Biochemist: The target is a two-component system response regulator from Hyellaceae: MKNLLIVEDSFIDLNNFIPLFLRKGFNVLITRSGAEALRIIENSPPDIILLDVILPDISGFNVCQRLKQKAATKNIPVVICSIRKSEIEQFWGLKIGANAYLTKPVGQENLVNTIDRLVA

The starting nanobody is: DVQLVESGGGSVQAGGSLRLSCAASGKSLSRYIVGWFRQAPGKEREGVAAGPGFSGIAYYADSVKGRFTVSLDNAENTVYLQMNSLKPEDTALYYCAAVRVGDPFDFSPDDDEYWGQGTQVTVSS

Predicted complex (target, then binder):
């Protein structure tokens, strides 16, 4: 069983993501803030992270960058999934170390396939 | 609003150097992620370099790492792309682009994304 951490402030998106990944057999953990995400990850590293850029406290780009700069967490796959869709932001997200960048609205099959590929 | 104007393109022999400039008017680029992109004929536009953004670190496509360097001159509100050891495959129309990425508490979901019109770089073998 794989541990998926979802870092997402949107209740609508959480309501879509949580049942989807429970049905796929993930153990799903959620947090709605970047600072809490960093604390959770350092204490109990997940197998993969689904991360929104827009969070109430710090940018998901900052979360991803911090994780990828630390030896203990840099190898955890990070999938960014956000309404932030500019070519600059997609390039930036991948270059700071995100393993995939998906823009909302995202299809459920595309999201699941991306996560399955990276956690396998 | 921000207007971006690229300059510094031209023709150069392989192994040569060019410096592209992206001058911004309107707002300070210090609160923006600035990126350089290129598009060769018949190909999709690809990212070349970005930053230095709010982290102070610049990032590069693997194909240009070690040869290209970005810098920001806040006083001139201008971003530079220094291109060294140019190869024929670097031939493309080069664009600078900027998007505002602010403090999460000041963040607007309606993003300002700006693009220059591009400057041509041609590298002959």
């Amino acid at each position: 069983m794989k541990n998926l951490l979802i870092v997402e402030d949107s209740f609508i998106d959480l309501n879509n993501f949580i049942p989807l990944f429970l049905r796929k057999g993930f153990n799903v953990l959620i947090t709605r803030s970047g600072a809490e995400a960093l604390r959770i990850i350092e204490n109990s590293p997940p197998d993969i992270i689904l991360l929104d850029v827009i969070l109430p406290d710090i940018s998901g780009f900052n979360v991803c960058q911090r994780l990828k700069q630390k030896a203990a967490t840099k190898n955890i796959p990070v999938v960014i999934c956000s309404i932030r869709k500019s070519e600059i932001e997609q390039f930036w997200g991948l270059k700071i170390g995100a393993n995939a960048y998906l823009t909302k609205p995202v299809g459920q099959e595309n999201l699941v396939n991306t996560i399955d590929r990276l956690v396998a | 609003d921000v207007q971006l104007v690229e300059s510094g393109g031209g023709s150069v022999q392989a192994g040569g150097s060019l410096r592209l400039s992206c001058a911004a008017s309107g707002k300070s680029l210090s609160r923006y992620i600035v990126g350089w992109f290129r598009q060769a004929p018949g190909k999709e536009r690809e990212g070349v370099a970005a930053g230095p953004g709010f982290s102070g670190i610049a990032y590069y496509a693997d194909s240009v790492k070690g040869r290209f360097t970005v810098s920001l001159d806040n006083a001139e509100n201008t971003v530079y792309l220094q291109m060294n050891s140019l190869k024929p495959e670097d031939t493309a129309l080069y664009y600078c682009a900027a998007v505002r990425v602010g403090d999460p508490f000041d963040f607007s979901p309606d993003d300002d994304e700006y693009w220059g019109q591009g400057t041509q770089v041609t590298v002959s073998s």

With each chain numbered sequentially, how does it sit?

Structural biologist: Every structure and outcome here is computed from predicted complexes rather than measured. The binder's I33, F37, A50, F54, A97 and V99 cover a hydrophobic patch formed by the target's helical residues I88, F91 and W92. Around it, framework residues R45 and D62 form salt bridges with target E87 and K95, respectively.

Biochemist: Does the first swap, P104H, make this nanobody a weaker binder?

Structural biologist: No, predicted binding is essentially unchanged. This CDR3 proline rests against target D57 and I58, whereas histidine lies against target P56, and binder I33 picks up target F61. It looks like an even trade, and the baseline keeps proline.

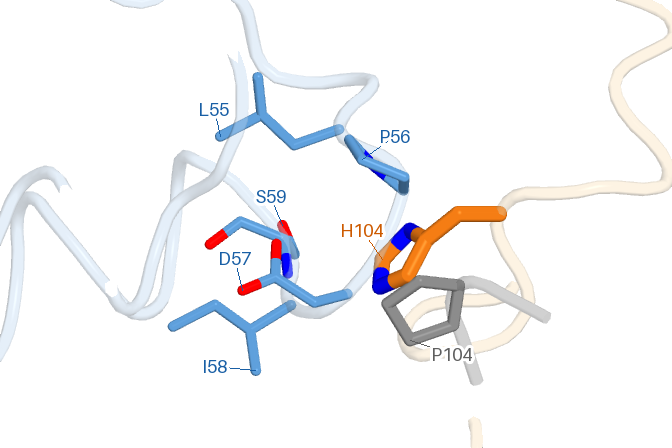
P104H beside target P56, D57 and I58, with the old side chain gray, the new one orange and the target's residues blue. Throughout, dashed lines are the polar contacts of just the one model drawn; some don't hold up in repeat predictions, and the text doesn't count them.

Biochemist: Would A97W+D111N hurt the binder's grip?

Structural biologist: Yes, it is predicted to weaken binding greatly, leaving no reliable pose. In the baseline's CDR3, A97 sits against target I88 and D111 forms a salt bridge with target R84. Tryptophan may crowd the patch, and asparagine lacks the charge for that bridge, so either could be responsible.

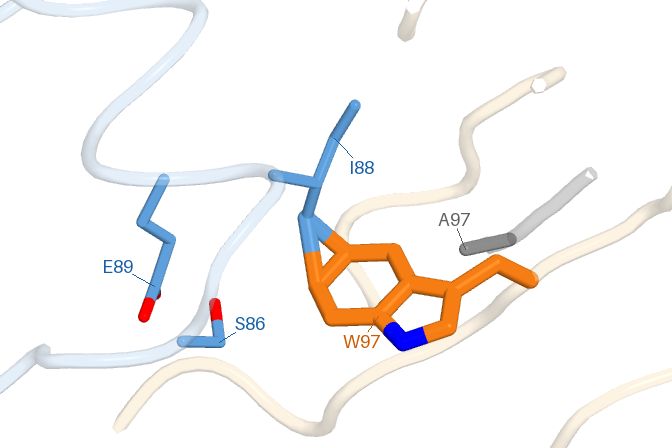
A97W with target S86, I88 and E89.

Biochemist: Is binding preserved, improved or reduced following F107L?

Structural biologist: Preserved, in the prediction. F107 in CDR3 has no consistent partner, while leucine reaches target I54. That hydrophobic contact brings no clear benefit, so phenylalanine stays.

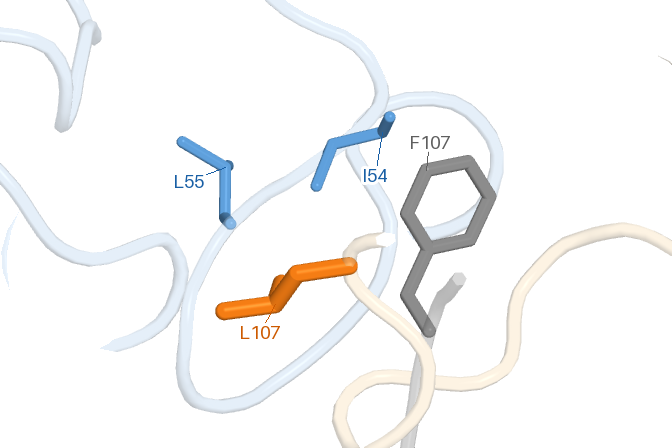
F107L near target I54 and L55, with the old binder laid onto the new pose.

Biochemist: True or false: F54Y+E113I binds less tightly than the baseline.

Structural biologist: True, it is predicted to bind less tightly. F54 in CDR2 leans on target W92, and E113 in CDR3 on target S86. An added hydroxyl by the hydrophobic patch, or a greasy side chain beside serine, could be a poor match, but the variant's placement is too uncertain to tell.

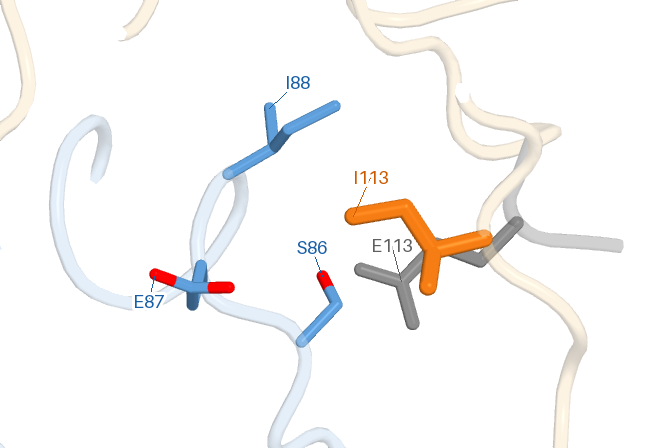
E113I with target S86, E87 and I88.

Biochemist: Does Y59W+V101R make it a weaker binder?

Structural biologist: Yes, far weaker as modelled. Y59 in CDR2 hydrogen-bonds to target Q65 and lies against W92, K95 and I96, while V101 in CDR3 makes no lasting contact. Tryptophan removes the hydroxyl and adds bulk, and arginine may bring positive charge near target R84. Without a dependable pose, both explanations are guesses.

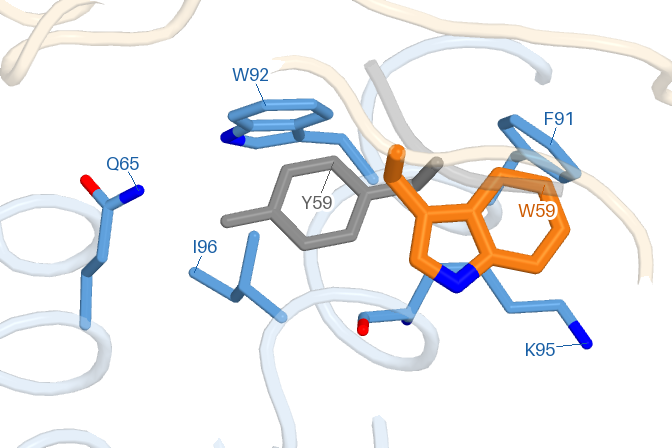
Y59W with target Q65, W92, K95 and I96.

Biochemist: Would G51D+V101T loosen its hold?

Structural biologist: Yes, binding is expected to weaken, and no clear pose emerges. G51 in CDR2 only grazes target W92, and a charge so near the hydrophobic patch may be costly. Threonine roughly keeps the shape of binder V101, though this step cannot clear it of blame.

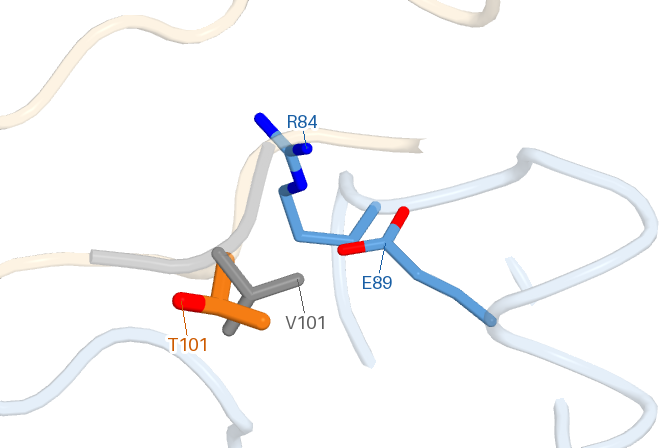
V101T with target R84 and E89.

Biochemist: After R100D+E113W, is binding preserved, improved or reduced?

Structural biologist: Reduced, by prediction. In CDR3, R100 hydrogen-bonds to target R84 through its backbone, which aspartate could do too. Tryptophan might be too large where binder E113 meets target S86, but the new contacts are unresolved.

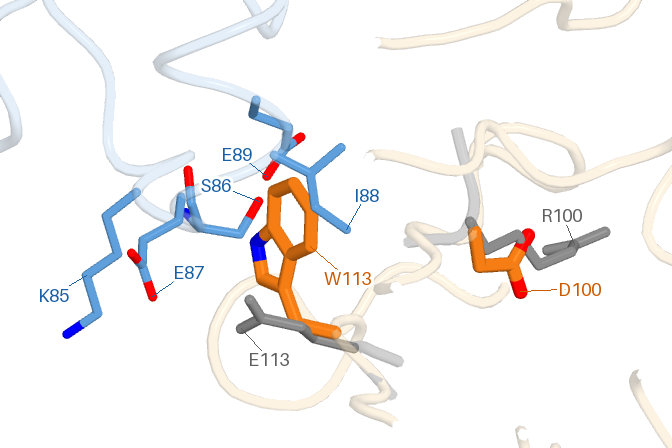
E113W and R100D near target K85, S86 and E87, with the variant laid onto the earlier design's pose.

Biochemist: True or false: Y32L+I33A+R100S holds the target less tightly than the baseline does.

Structural biologist: True, its computed binding is weaker and its pose uncertain. In CDR1, Y32 has no regular partner, but I33 touches target I88 and W92. Alanine could leave a gap there, while serine could in principle keep binder R100's backbone bond. The three effects cannot be separated.

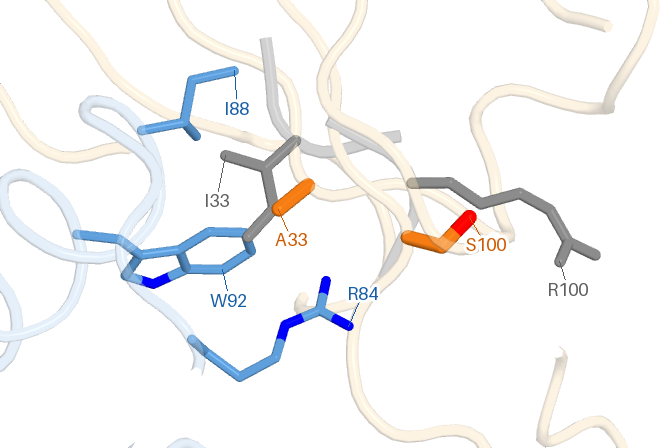
I33A and R100S with target R84, I88 and W92.

Biochemist: Does G53W+V99A+F107L weaken binding?

Structural biologist: Yes, it is predicted to, with no settled pose, so the starting design remains the baseline. G53 in CDR2 skims target W92, and V99 in CDR3 contacts target I88 and E89. Since F107L alone is about neutral, the likelier causes are tryptophan's bulk or alanine's shorter reach.

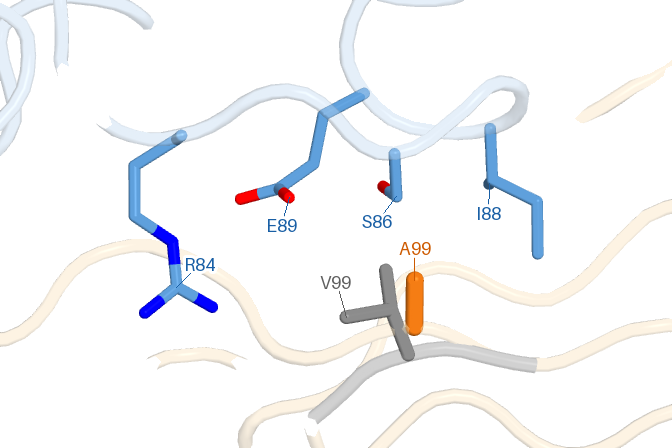
V99A with target S86, I88 and E89.

Biochemist: Would P52V hurt the grip?

Structural biologist: No, it is predicted to improve it, and this becomes the baseline. Neither residue at this CDR2 position steadily touches the target in this step. Binder I33 gains target F61, but that also happens with P104H, so the contacts don't explain the gain. Perhaps removing proline lets the loop settle differently.

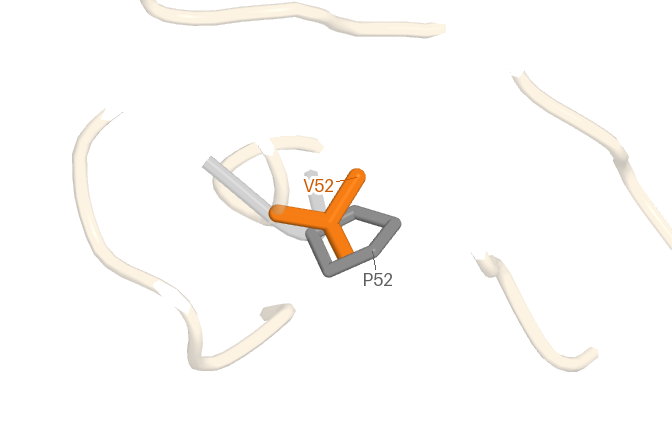
P52V, with no target residue close enough to be drawn.

Biochemist: Is binding preserved, improved or reduced with F54W+Y59F?

Structural biologist: Reduced, as modelled, so neither swap stays. Binder F54 now touches target N62 and W92, and tryptophan holds neither. Phenylalanine at binder position 59 lies against target W92, K95 and I96 but lacks the hydroxyl that bonds to Q65. Binder P104 also loses target D57. Any of these losses could contribute.

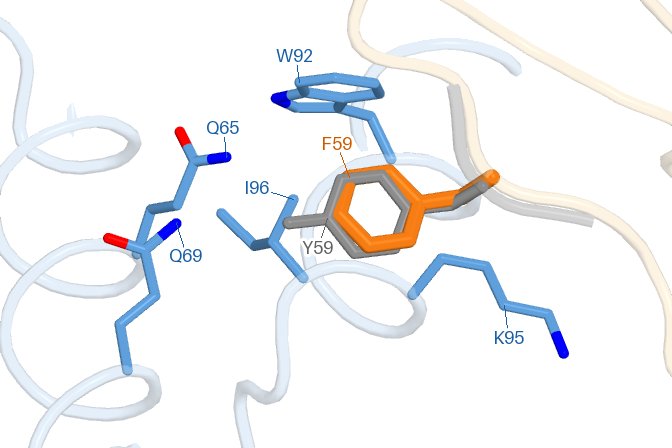
Y59F with target Q65, W92, K95 and I96.

Biochemist: True or false: I33L+Y59R binds less tightly than the baseline.

Structural biologist: False, it is predicted to bind more tightly, and both swaps carry forward. Binder L33 keeps target I88 and W92, trading F61 for E89. Binder R59 gives up target Q65 and I96 and lies against W92 and K95. Binder I57 also reaches W92, while P104 loses target D57. Arginine can pair well with an aromatic ring, so better coverage of W92 is plausible, though neither swap is isolated.

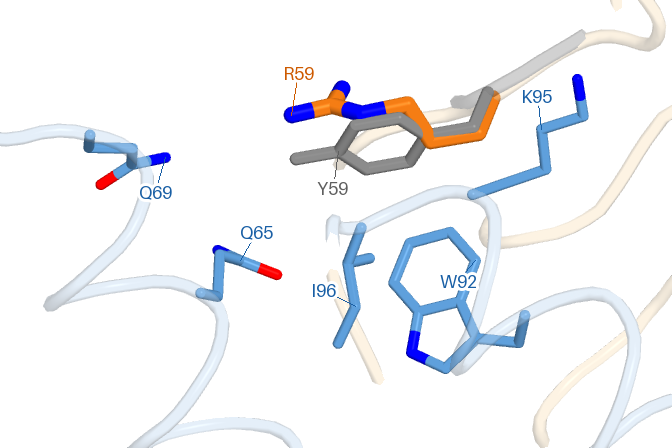
Y59R with target Q65, W92, K95 and I96.

Biochemist: Does S28T+F105Y+P109D make it a weaker binder?

Structural biologist: No, a stronger one by prediction, and all three join the baseline. In CDR3, F105 only brushes target P56, whereas tyrosine nestles against target V53, I54, S59, F61 and R84 and hydrogen-bonds to E89. Binder position 109 goes from no stable contact to grazing target R84, and position 28 in CDR1 stays unengaged. New hydrogen bonds link binder D103 to target N62 and the S59 backbone, and binder E113 to the target's E87 backbone. This suggests a reseated CDR3, without showing which swap is responsible.

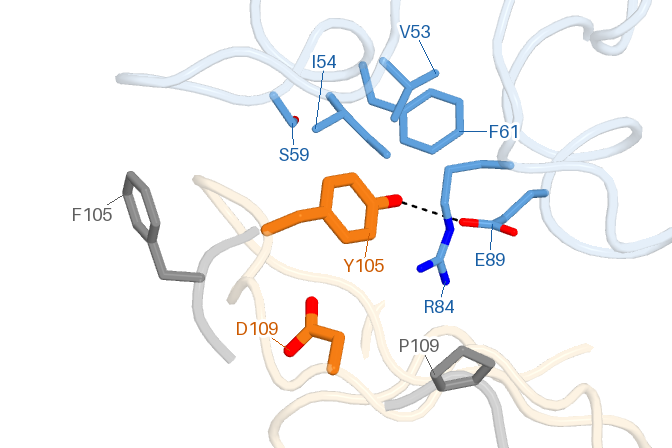
F105Y and P109D near target I54, F61, R84 and E89, with the old binder laid onto the new pose.

Biochemist: Would V52P+I57S+R59Y hurt its hold on the target?

Structural biologist: Yes, predicted binding falls sharply, so the baseline stands. Binder V52, I57 and R59 all touch target W92 by now. Proline and serine lose that contact, although tyrosine keeps it, adding target I96, and binder A50 gains it. Binder L33 loses target E89, and D103 loses its hydrogen bonds. Both serine and tyrosine bond to target Q65, which apparently cannot compensate.

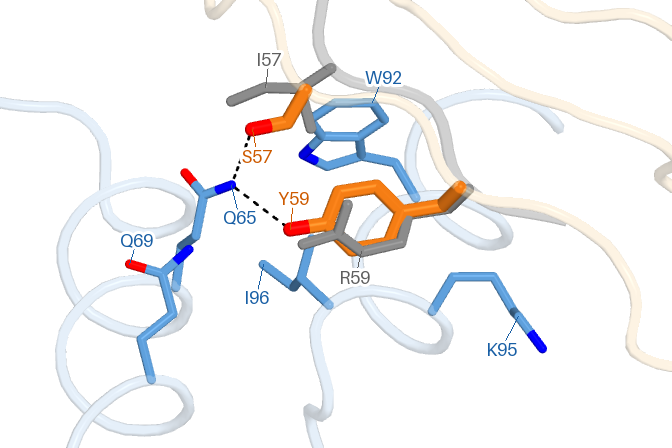
R59Y and I57S with target Q65, W92, K95 and I96.

Biochemist: Is binding preserved, improved or reduced following G51L+R100E?

Structural biologist: Improved, in the prediction, and both are kept. Binder L51 only grazes target W92, as glycine does, and E100 retains the backbone bond to target R84. Binder A50, R59 and V99 gain target W92, I96 and S86, respectively, while binder D103 loses its hydrogen bonds and P104 loses target P56. Leucine may steady CDR2, and glutamate may suit the positive R84, but the variant carrying the similarly acidic R100D fares worse, so charge alone is a doubtful explanation.

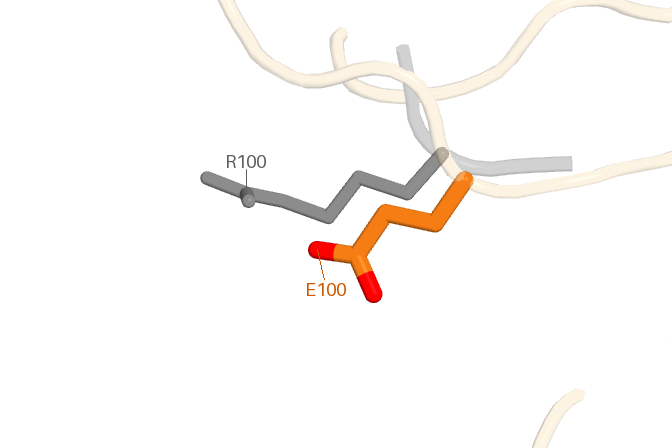
R100E, with no target residue close enough to be drawn.

Biochemist: Which design is best overall?

Structural biologist: The one carrying S28T+I33L+G51L+P52V+Y59R+R100E+F105Y+P109D, with a confidently modelled interface and far better predicted binding than the start: DVQLVESGGGSVQAGGSLRLSCAASGKTLSRYLVGWFRQAPGKEREGVAALVGFSGIARYADSVKGRFTVSLDNAENTVYLQMNSLKPEDTALYYCAAVEVGDPYDFSDDDDEYWGQGTQVTVSS

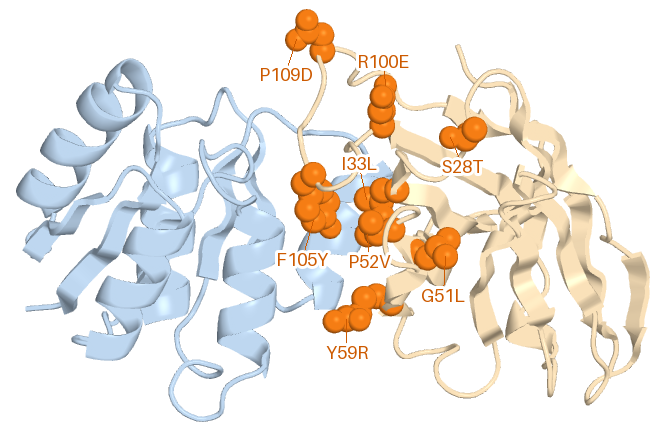
The whole final complex, with the target pale blue, the binder pale orange and side chains that differ from the start as orange spheres.

Biochemist: So what does this target want from a binder?

Structural biologist: The predictions favor aliphatic side chains around target I88 and W92, supplied by binder L33, A50, V52, I57 and V99, with the long R59 alongside. Charged framework residues R45 and D62 pair with target E87 and K95, though no step tests them. Binder position 100 holds target R84 through its backbone. CDR3 aromatics cover the surface around target F61: in the final model, binder Y105 hydrogen-bonds to target W92 rather than E89, and binder F107 takes over target V53, I54 and R84.

The predictions disfavor combinations that shrink binder positions 33, 57 or 99, put tryptophan at 53, 54, 59, 97 or 113, add charge at 51 or remove it at 111. Those warnings all come from grouped swaps, so each is tentative. Overall, they favor close packing around target W92 over extra hydrogen bonds to target Q65.